Q: The target is the cyanobacterial phycobilisome degradation protein NblA: MTDNPSTLRMEQQFRLKMLGDAVKGASHEQLEELFLEASRQLMLKDNWIHQMFRECHFSGFPGLKKST

The starting nanobody, numbered sequentially along its chain, is: QVQLVESGGGLVQAGDSLRLSCAASGRTSDTYTMAWFRQAPGKEREFVAAIWLLLGVTYYADSVRGRFTISKDNAKNTVNLRMNSLKSEDTAIYYCAALTEFIFGPPENEEEYDYWGQGTQVTVSS

Here is the predicted structure of the unmutated complex.
Amino acid sequence: MTDNPSTLRMEQQFRLKMLGDAVKGASHEQLEELFLEASRQLMLKDNWIHQMFRECHFSGFPGLKKST
Amino acid sequence: QVQLVESGGGLVQAGDSLRLSCAASGRTSDTYTMAWFRQAPGKEREFVAAIWLLLGVTYYADSVRGRFTISKDNAKNTVNLRMNSLKSEDTAIYYCAALTEFIFGPPENEEEYDYWGQGTQVTVSS
């Protein structure tokens, strides 16, 4: 079992395989659109993570500093 | 929040065609997969078809493959189910479902879907 947040769980590995199968035969233009959308989602999740840390910091919980 | 409204159900004869529509509203920019499920009286709800909206990749239950076609309408946040060569076994309430997660799992698993419509009745008489 992997409880390590730096590695994918078995369910996540399966979902990634499904994504790989789903994009077979996609045109180059479709892959570009998919890449941009995936990048957008990554940025949005990054924003959400930073918001969660900000709220924990304001609650007196030792927060993580911004990357610098 | 996504709201789903099905339409197009009705009474038809075996061999006929019917087109269902599912209109999505609300925060639809995060909707990545839409699907149809159906439930016949006294049976469990079963998967019919799904479409991954970004690439238009489609999935079908074996019982409807070749007869039903799921498609998206790019002009609206609407997904259609065209049902050809209808049989009495297709009689059911048809539900639209939506998944708002970018990474999807097995499309036939109803637990993957976050939002559900109220259903529309399709009745096929012989």
């Amino acid at each position: 079992m992997t409880d390590n947040p730096s590695t994918l769980r078995m369910e996540q590995q399966f979902r990634l395989k499904m994504l790989g199968d789903a994009v077979k035969g996609a045109s180059h233009e479709q892959l570009e659109e998919l890449f941009l959308e995936a990048s957008r989602q990554l940025m949005l999740k990054d924003n959400w993570i930073h918001q969660m840390f900000r709220e924990c910091h304001f609650s007196g919980f030792p927060g993580l500093k911004k990357s610098t | 929040q996504v709201q789903l409204v099905e339409s197009g159900g009705g009474l038809v004869q075996a061999g006929d065609s019917l087109r269902l529509s599912c209109a999505a509203s609300g925060r639809t920019s995060d909707t990545y997969t839409m699907a149809w499920f159906r439930q016949a009286p006294g049976k469990e709800r079963e998967f019919v078809a799904a479409i991954w909206l970004l690439l238009g990749v489609t999935y079908y239950a074996d019982s409807v493959r070749g007869r039903f076609t799921i498609s998206k309408d790019n002009a609206k946040n609407t997904v259609n189910l065209r049902m050809n060569s209808l049989k009495s076994e297709d009689t059911a309430i048809y539900y639209c479902a939506a998944l708002t997660e970018f990474i999807f799992g097995p499309p036939e698993n109803e637990e993957e879907y976050d939002y559900w419509g109220q259903g529309t009745q399709v009745t096929v008489s012989s």

A: Every structure and binding effect here is computed, not measured.

Q: The first mutant swaps L to I at position 54 and G to D at 56, in CDR2, and G to P at 105, in CDR3. L54 rests against target L34, G56 has no lasting contact, and G105 grazes target R15 and M18. Does it match, exceed or fall short of the starting design's binding?

A: It is predicted to exceed it and becomes the incumbent. I54 meets target L34 and E37, D56 hydrogen-bonds to Q30, and P105 packs against R15 and M18, though the binder's W52 and I103 lose some packing. Proline may also stiffen the loop, but no swap can be credited alone.

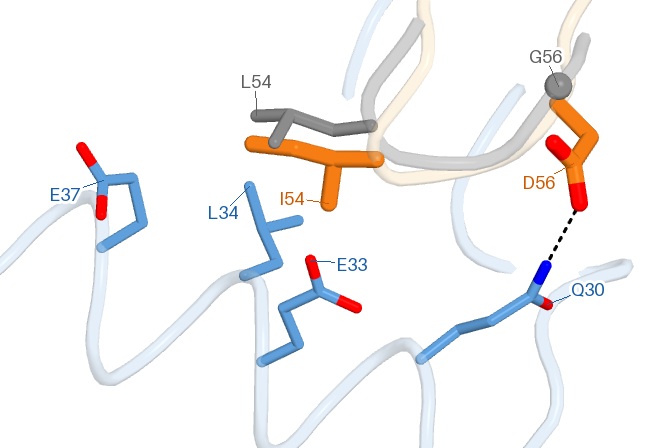
L to I at 54 and G to D at 56 near target Q30, L34 and E37, with old side chains gray, new ones orange and target residues blue. The close-ups each come from a single predicted structure, whose polar contacts are dashed; some don't hold up in repeat predictions, and the text doesn't count them.

Q: How does binding look with Y to F at position 32 in CDR1, F to L at 102 and F to H at 104? Y32 hydrogen-bonds to target E37 and Q41, F102 lies against L34, E37, A38 and Q41, and F104 covers M18 and L19.

A: Poor; predicted binding deteriorates. F32 keeps its packing on target E37 without the hydrogen bonds, while L102 and H104 keep their predecessors' partners. New backbone hydrogen bonds form, but D56 loses target Q30. Histidine may be too polar for the greasy M18 and L19 patch.

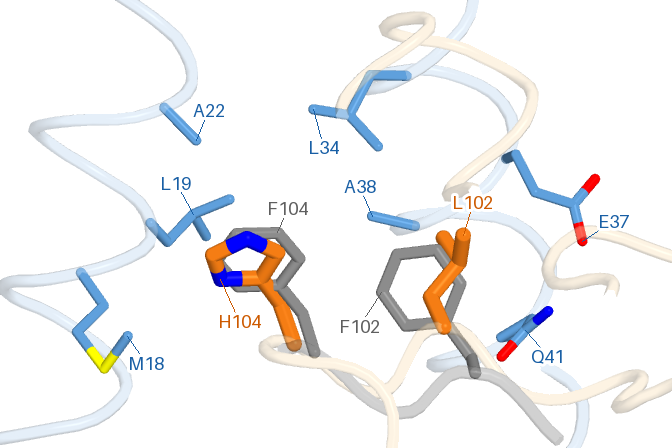
F to L at 102 and F to H at 104, with target M18, L19, L34 and Q41.

Q: Take Y to K at position 32, I to Y at 54 and F to R at 102. All three old residues touch target E37, the latter two also L34. Does this mutant hold on more tightly?

A: Seemingly not; its modelled grip loosens drastically, and no reliable pose emerges. Positive charges might look suited to target E37, but R40 is nearby, and arginine probably fits the nonpolar L34 and A38 surface poorly.

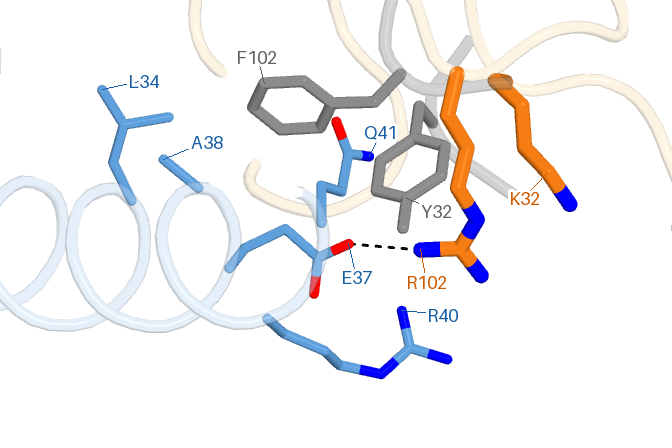
F to R at 102 and Y to K at 32, with target L34, E37 and R40.

Q: Before I order D to E at position 30, F to W at 102 and P to D at 105, do they hurt binding? D30 forms a salt bridge with target R40, F102 spans L34 to Q41, and P105 sits on R15 and M18.

A: Yes, predicted binding suffers badly, with no trustworthy placement. Tryptophan may be too bulky against the target helix, and aspartate gives up proline's nonpolar ring.

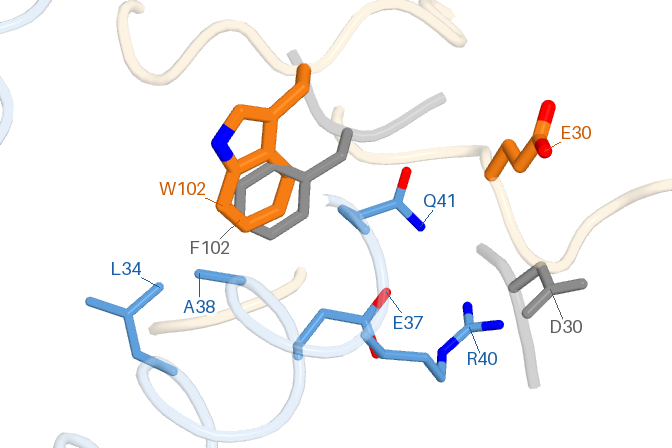
F to W at 102 and D to E at 30, with target L34, A38 and R40.

Q: Consider D to E at position 30, Y to L at 32 and L to D at 55. D30 pairs with target R40, Y32 bonds to E37 and Q41, and L55 nestles among A22, V23, Q30 and L34. Is the incumbent's binding retained?

A: The prediction falls far short, and the pose is uncertain. Burying a carboxylate in leucine's mostly hydrophobic niche is a plausible cause, since the charge must shed its water.

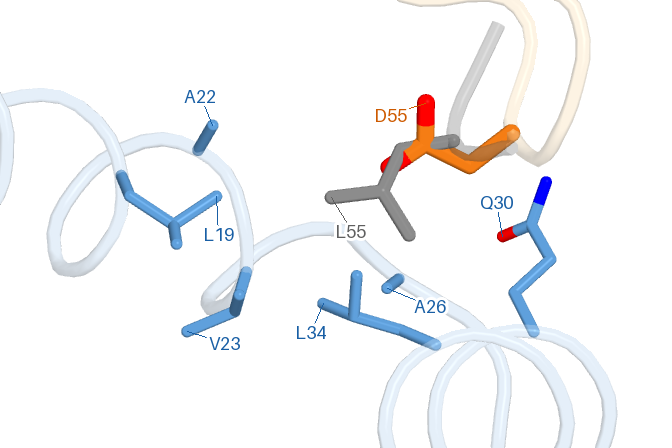
L to D at 55, laid onto the earlier design's pose, with target A22, V23 and L34.

Q: What is the outlook for Y to R at position 32, I to T at 54 and V to A at 57? Y32 engages target E37 and Q41, I54 meets L34 and E37, and V57 just brushes A22.

A: Very poor; computed binding drops steeply, leaving no dependable pose. Threonine offers target L34 less nonpolar surface, and arginine could be repelled by R40.

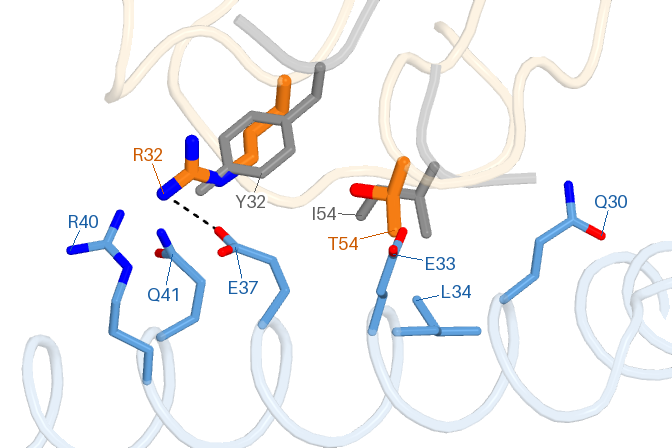
Y to R at 32 and I to T at 54, with target L34, E37 and R40.

Q: Is the grip tighter with I to Y at position 54, F to L at 102 and P to V at 105? I54 and F102 share target L34 and E37, while P105 touches R15 and M18.

A: Seemingly not; it is predicted to be much looser, and the model cannot place the binder convincingly. Tyrosine may crowd position 54, and valine lacks proline's backbone restraint.

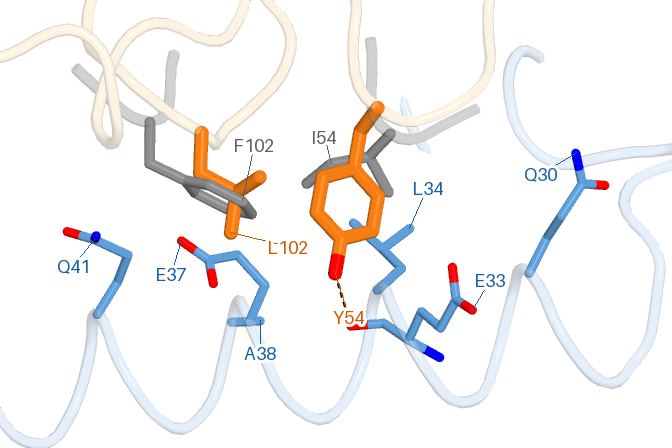
F to L at 102 and I to Y at 54, with target L34, E37 and A38.

Q: Would ordering L to T at position 55, Y to W at 59 and F to K at 102 cost me binding? L55 and F102 both press on target L34 and its neighbors, and Y59 skims M18.

A: Yes, a great deal in the prediction, which settles on no clear pose. Threonine and lysine probably weaken the hydrophobic contact around target L34 from both sides.

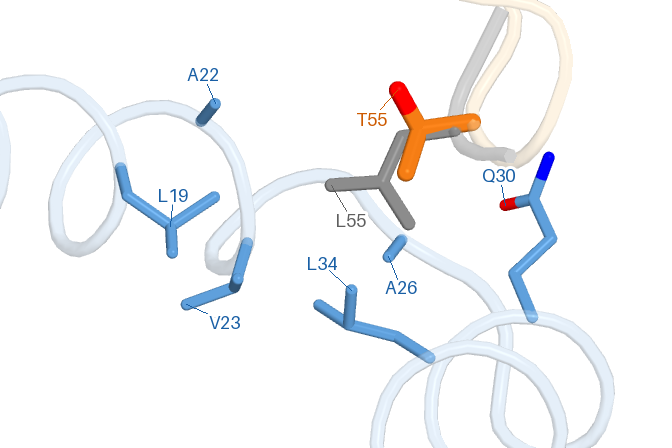
L to T at 55, laid onto the earlier design's pose, with target A22, V23 and L34.

Q: Take V to A at position 57 alone, where valine only brushes target A22. Does it retain, exceed or fall short of the incumbent's binding?

A: It exceeds it in the prediction and is the new incumbent. A57 still only grazes target A22; the binder's Y59 now packs against M18, while D30 loses its salt bridge to R40. A smaller side chain may let neighbors settle, though the contacts give no clear explanation. The earlier mutant carrying this swap presumably suffered from its other changes.

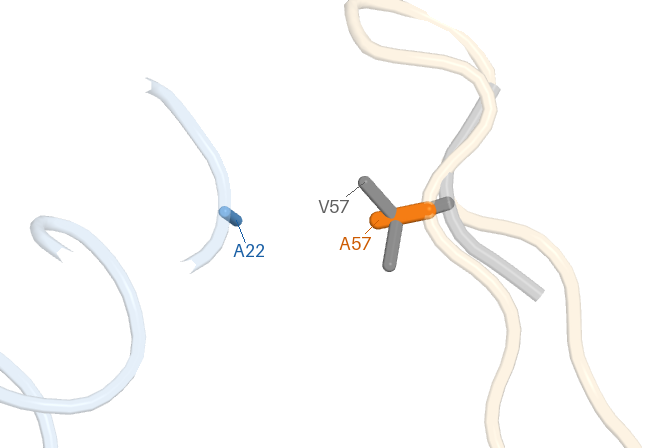
V to A at 57 beside target A22.

Q: How do D to Y at position 56, Y to L at 59 and F to Y at 104 look? D56 bonds to target Q30, Y59 touches M18, and F104 covers M18 and L19.

A: Very poor; predicted binding deteriorates sharply. Neither Y56 nor L59 keeps a stable contact. Y104 holds target M18 and L19 and adds A22, and D30 regains R40. Losing the Q30 bond and placing a hydroxyl near a hydrophobic patch may outweigh those gains.

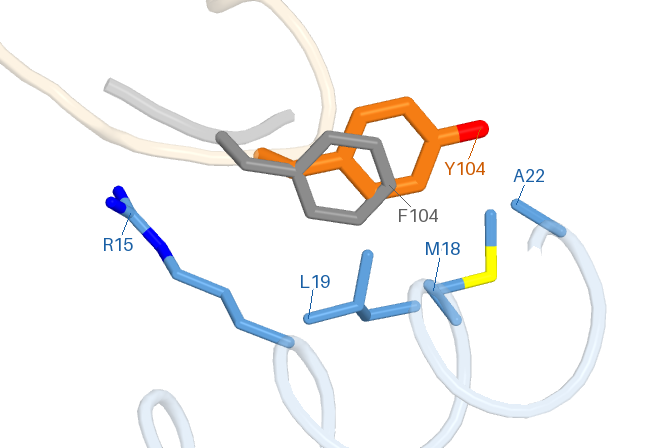
F to Y at 104, with target M18, L19 and A22.

Q: Now Y to I at position 32, W to F at 52 and F to L at 102. Y32 hydrogen-bonds to target E37, R40 and Q41, W52 lies on L19 and L34, and F102 spans L34 to Q41. Does this mutant hold on more tightly?

A: Seemingly yes; predicted binding improves, making it the incumbent. I32 packs on target E37, F52 on L34, and L102 on E37 and A38. The binder's L102 and T100 make backbone hydrogen bonds to Q41, D30 recovers R40, and I54 reaches E33, though Y59 leaves M18. Smaller hydrophobic side chains may allow a closer approach. L102 also appeared in weaker mutants, so the credit belongs to the combination.

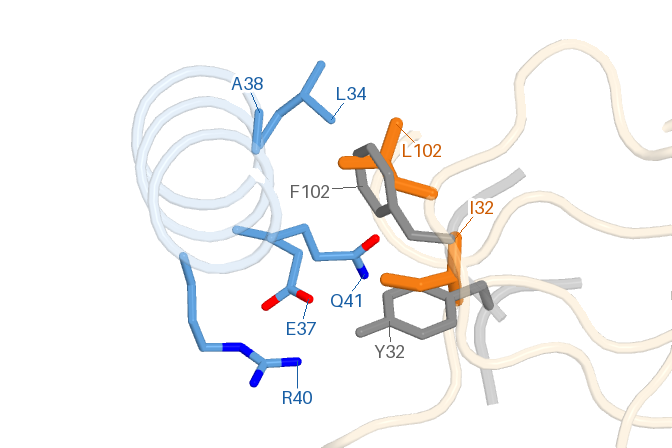
F to L at 102 and Y to I at 32, with target E37, A38 and Q41.

Q: Before I order E to Q at position 101, L to S at 102 and F to K at 104, is binding harmed? E101 forms a salt bridge with target K45, L102 contacts E37, A38 and Q41, and F104 covers M18, L19 and A22.

A: Yes, severely in the model, and the binder adopts a different pose. Q101 and S102 make no lasting contact, and K104 only grazes target E33. Removing a charge pair and two hydrophobic anchors probably leaves CDR3 little to hold with.

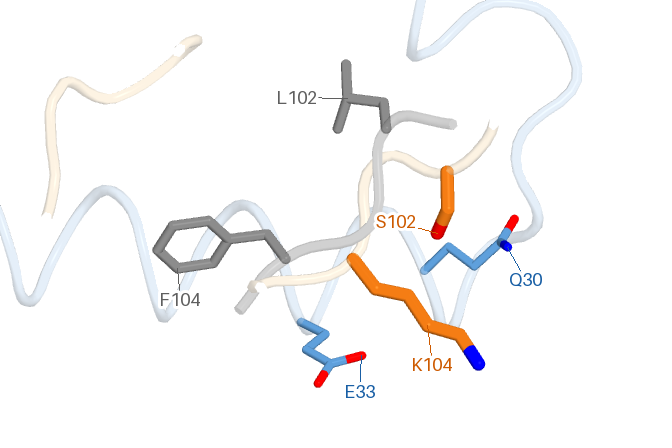
F to K at 104 and L to S at 102 near target Q30 and E33, with the old binder laid onto the new pose.

Q: Weigh I to R at position 32, I to N at 54 and F to W at 104 against the incumbent. I32 touches target E37, I54 lies along E33, L34 and E37, and F104 covers M18, L19 and A22.

A: Predicted binding falls far short. R32 forms a salt bridge with target E37 but sits near the like-charged R40, and the binder's D30 and D56 lose their partners. N54 keeps a backbone bond to Q30 yet packs only on L34, and W104 only on L19. The new charge pair apparently cannot make up for these losses.

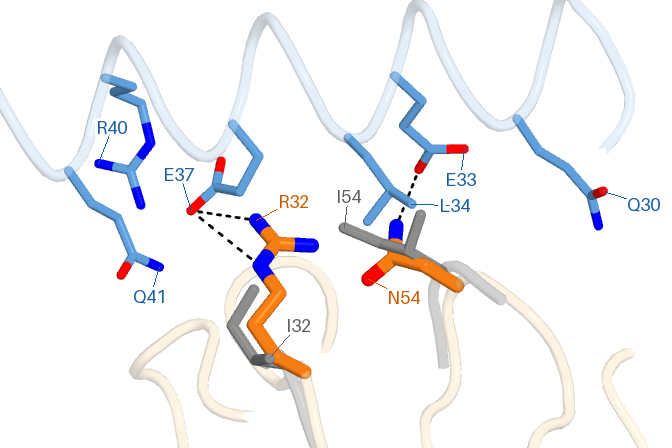
I to N at 54 and I to R at 32, with target L34, E37 and R40.

Q: How does binding look with I to F at position 32, F to I at 52 and P to F at 105? The old residues rest, respectively, on target E37, on L34, and on R15 and M18.

A: Very poor; computed binding collapses, with no credible pose. Phenylalanine at 105 could crowd the target helix or reshape CDR3, though the other swaps may contribute.

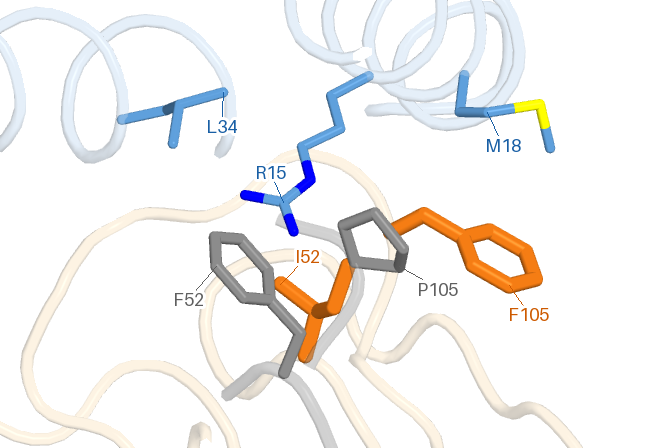
P to F at 105 and F to I at 52, with target R15, M18 and L34.

Q: Do D to G at position 30, L to E at 55 and P to V at 105 tighten the grip? D30 pairs with target R40, L55 sits among A22, V23 and L34, and P105 meets R15 and M18.

A: Seemingly not; the predicted grip is far weaker and the placement unresolved. Acid again enters a hydrophobic niche, which likely compounds losing the salt bridge and the proline.

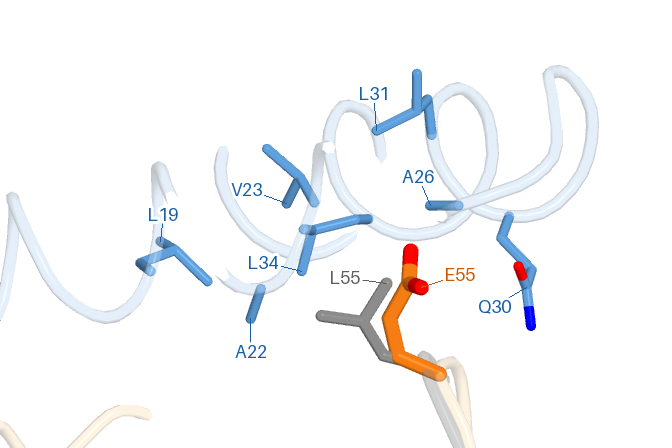
L to E at 55, laid onto the earlier design's pose, with target A22, V23 and L34.

Q: If I order I to L at position 103, F to L at 104 and P to S at 107, does binding suffer? I103 skims target R15, F104 covers M18, L19 and A22, and P107 has no regular contact.

A: Yes, predicted binding declines. L103 packs on target R15, which gains backbone hydrogen bonds from L104 and P105, and S107 makes no stable contact. But L104 packs only on L19, suggesting that leucine cannot cover the patch as the ring does.

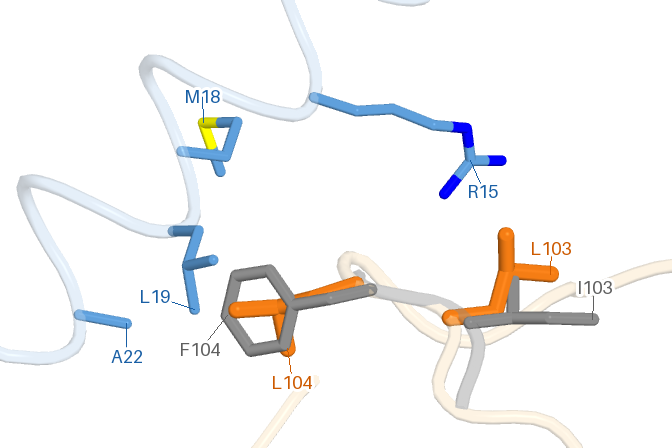
F to L at 104 and I to L at 103, with target R15, M18, L19 and A22.

Q: Which design is best overall?

A: The incumbent carrying Y to I at 32, W to F at 52, L to I at 54, G to D at 56, V to A at 57, F to L at 102 and G to P at 105. It is predicted to bind far better than the start, with a confidently modelled interface: QVQLVESGGGLVQAGDSLRLSCAASGRTSDTITMAWFRQAPGKEREFVAAIFLILDATYYADSVRGRFTISKDNAKNTVNLRMNSLKSEDTAIYYCAALTELIFPPPENEEEYDYWGQGTQVTVSS

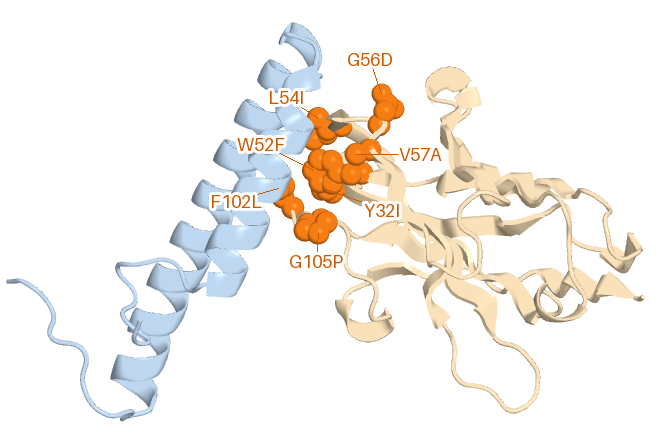
The whole final complex, target pale blue and binder pale orange, with side chains that differ from the start as orange spheres.

Q: What does this target want from a binder?

A: The predictions favor well-fitted hydrophobic side chains against its helices. Binder F52, I54 and L55 gather around target L34, with L55 reaching A22 and V23. Compact I32 and L102 lie against E37, F104 covers M18, L19 and A22, and P105 meets R15 and M18. Small alanine is preferred to valine at 57.

Polar contacts surround this core: binder D30 with target R40, E101 with K45, D56 with Q30, and backbone bonds from 100 and 102 to Q41.

The predictions disfavor positive charge at 32, polar or charged residues at 54, 55, 102 and 104, extra bulk at 54 and 102, and replacing F104 or P105. Most of these lessons come from combined swaps, so each position's share remains an inference.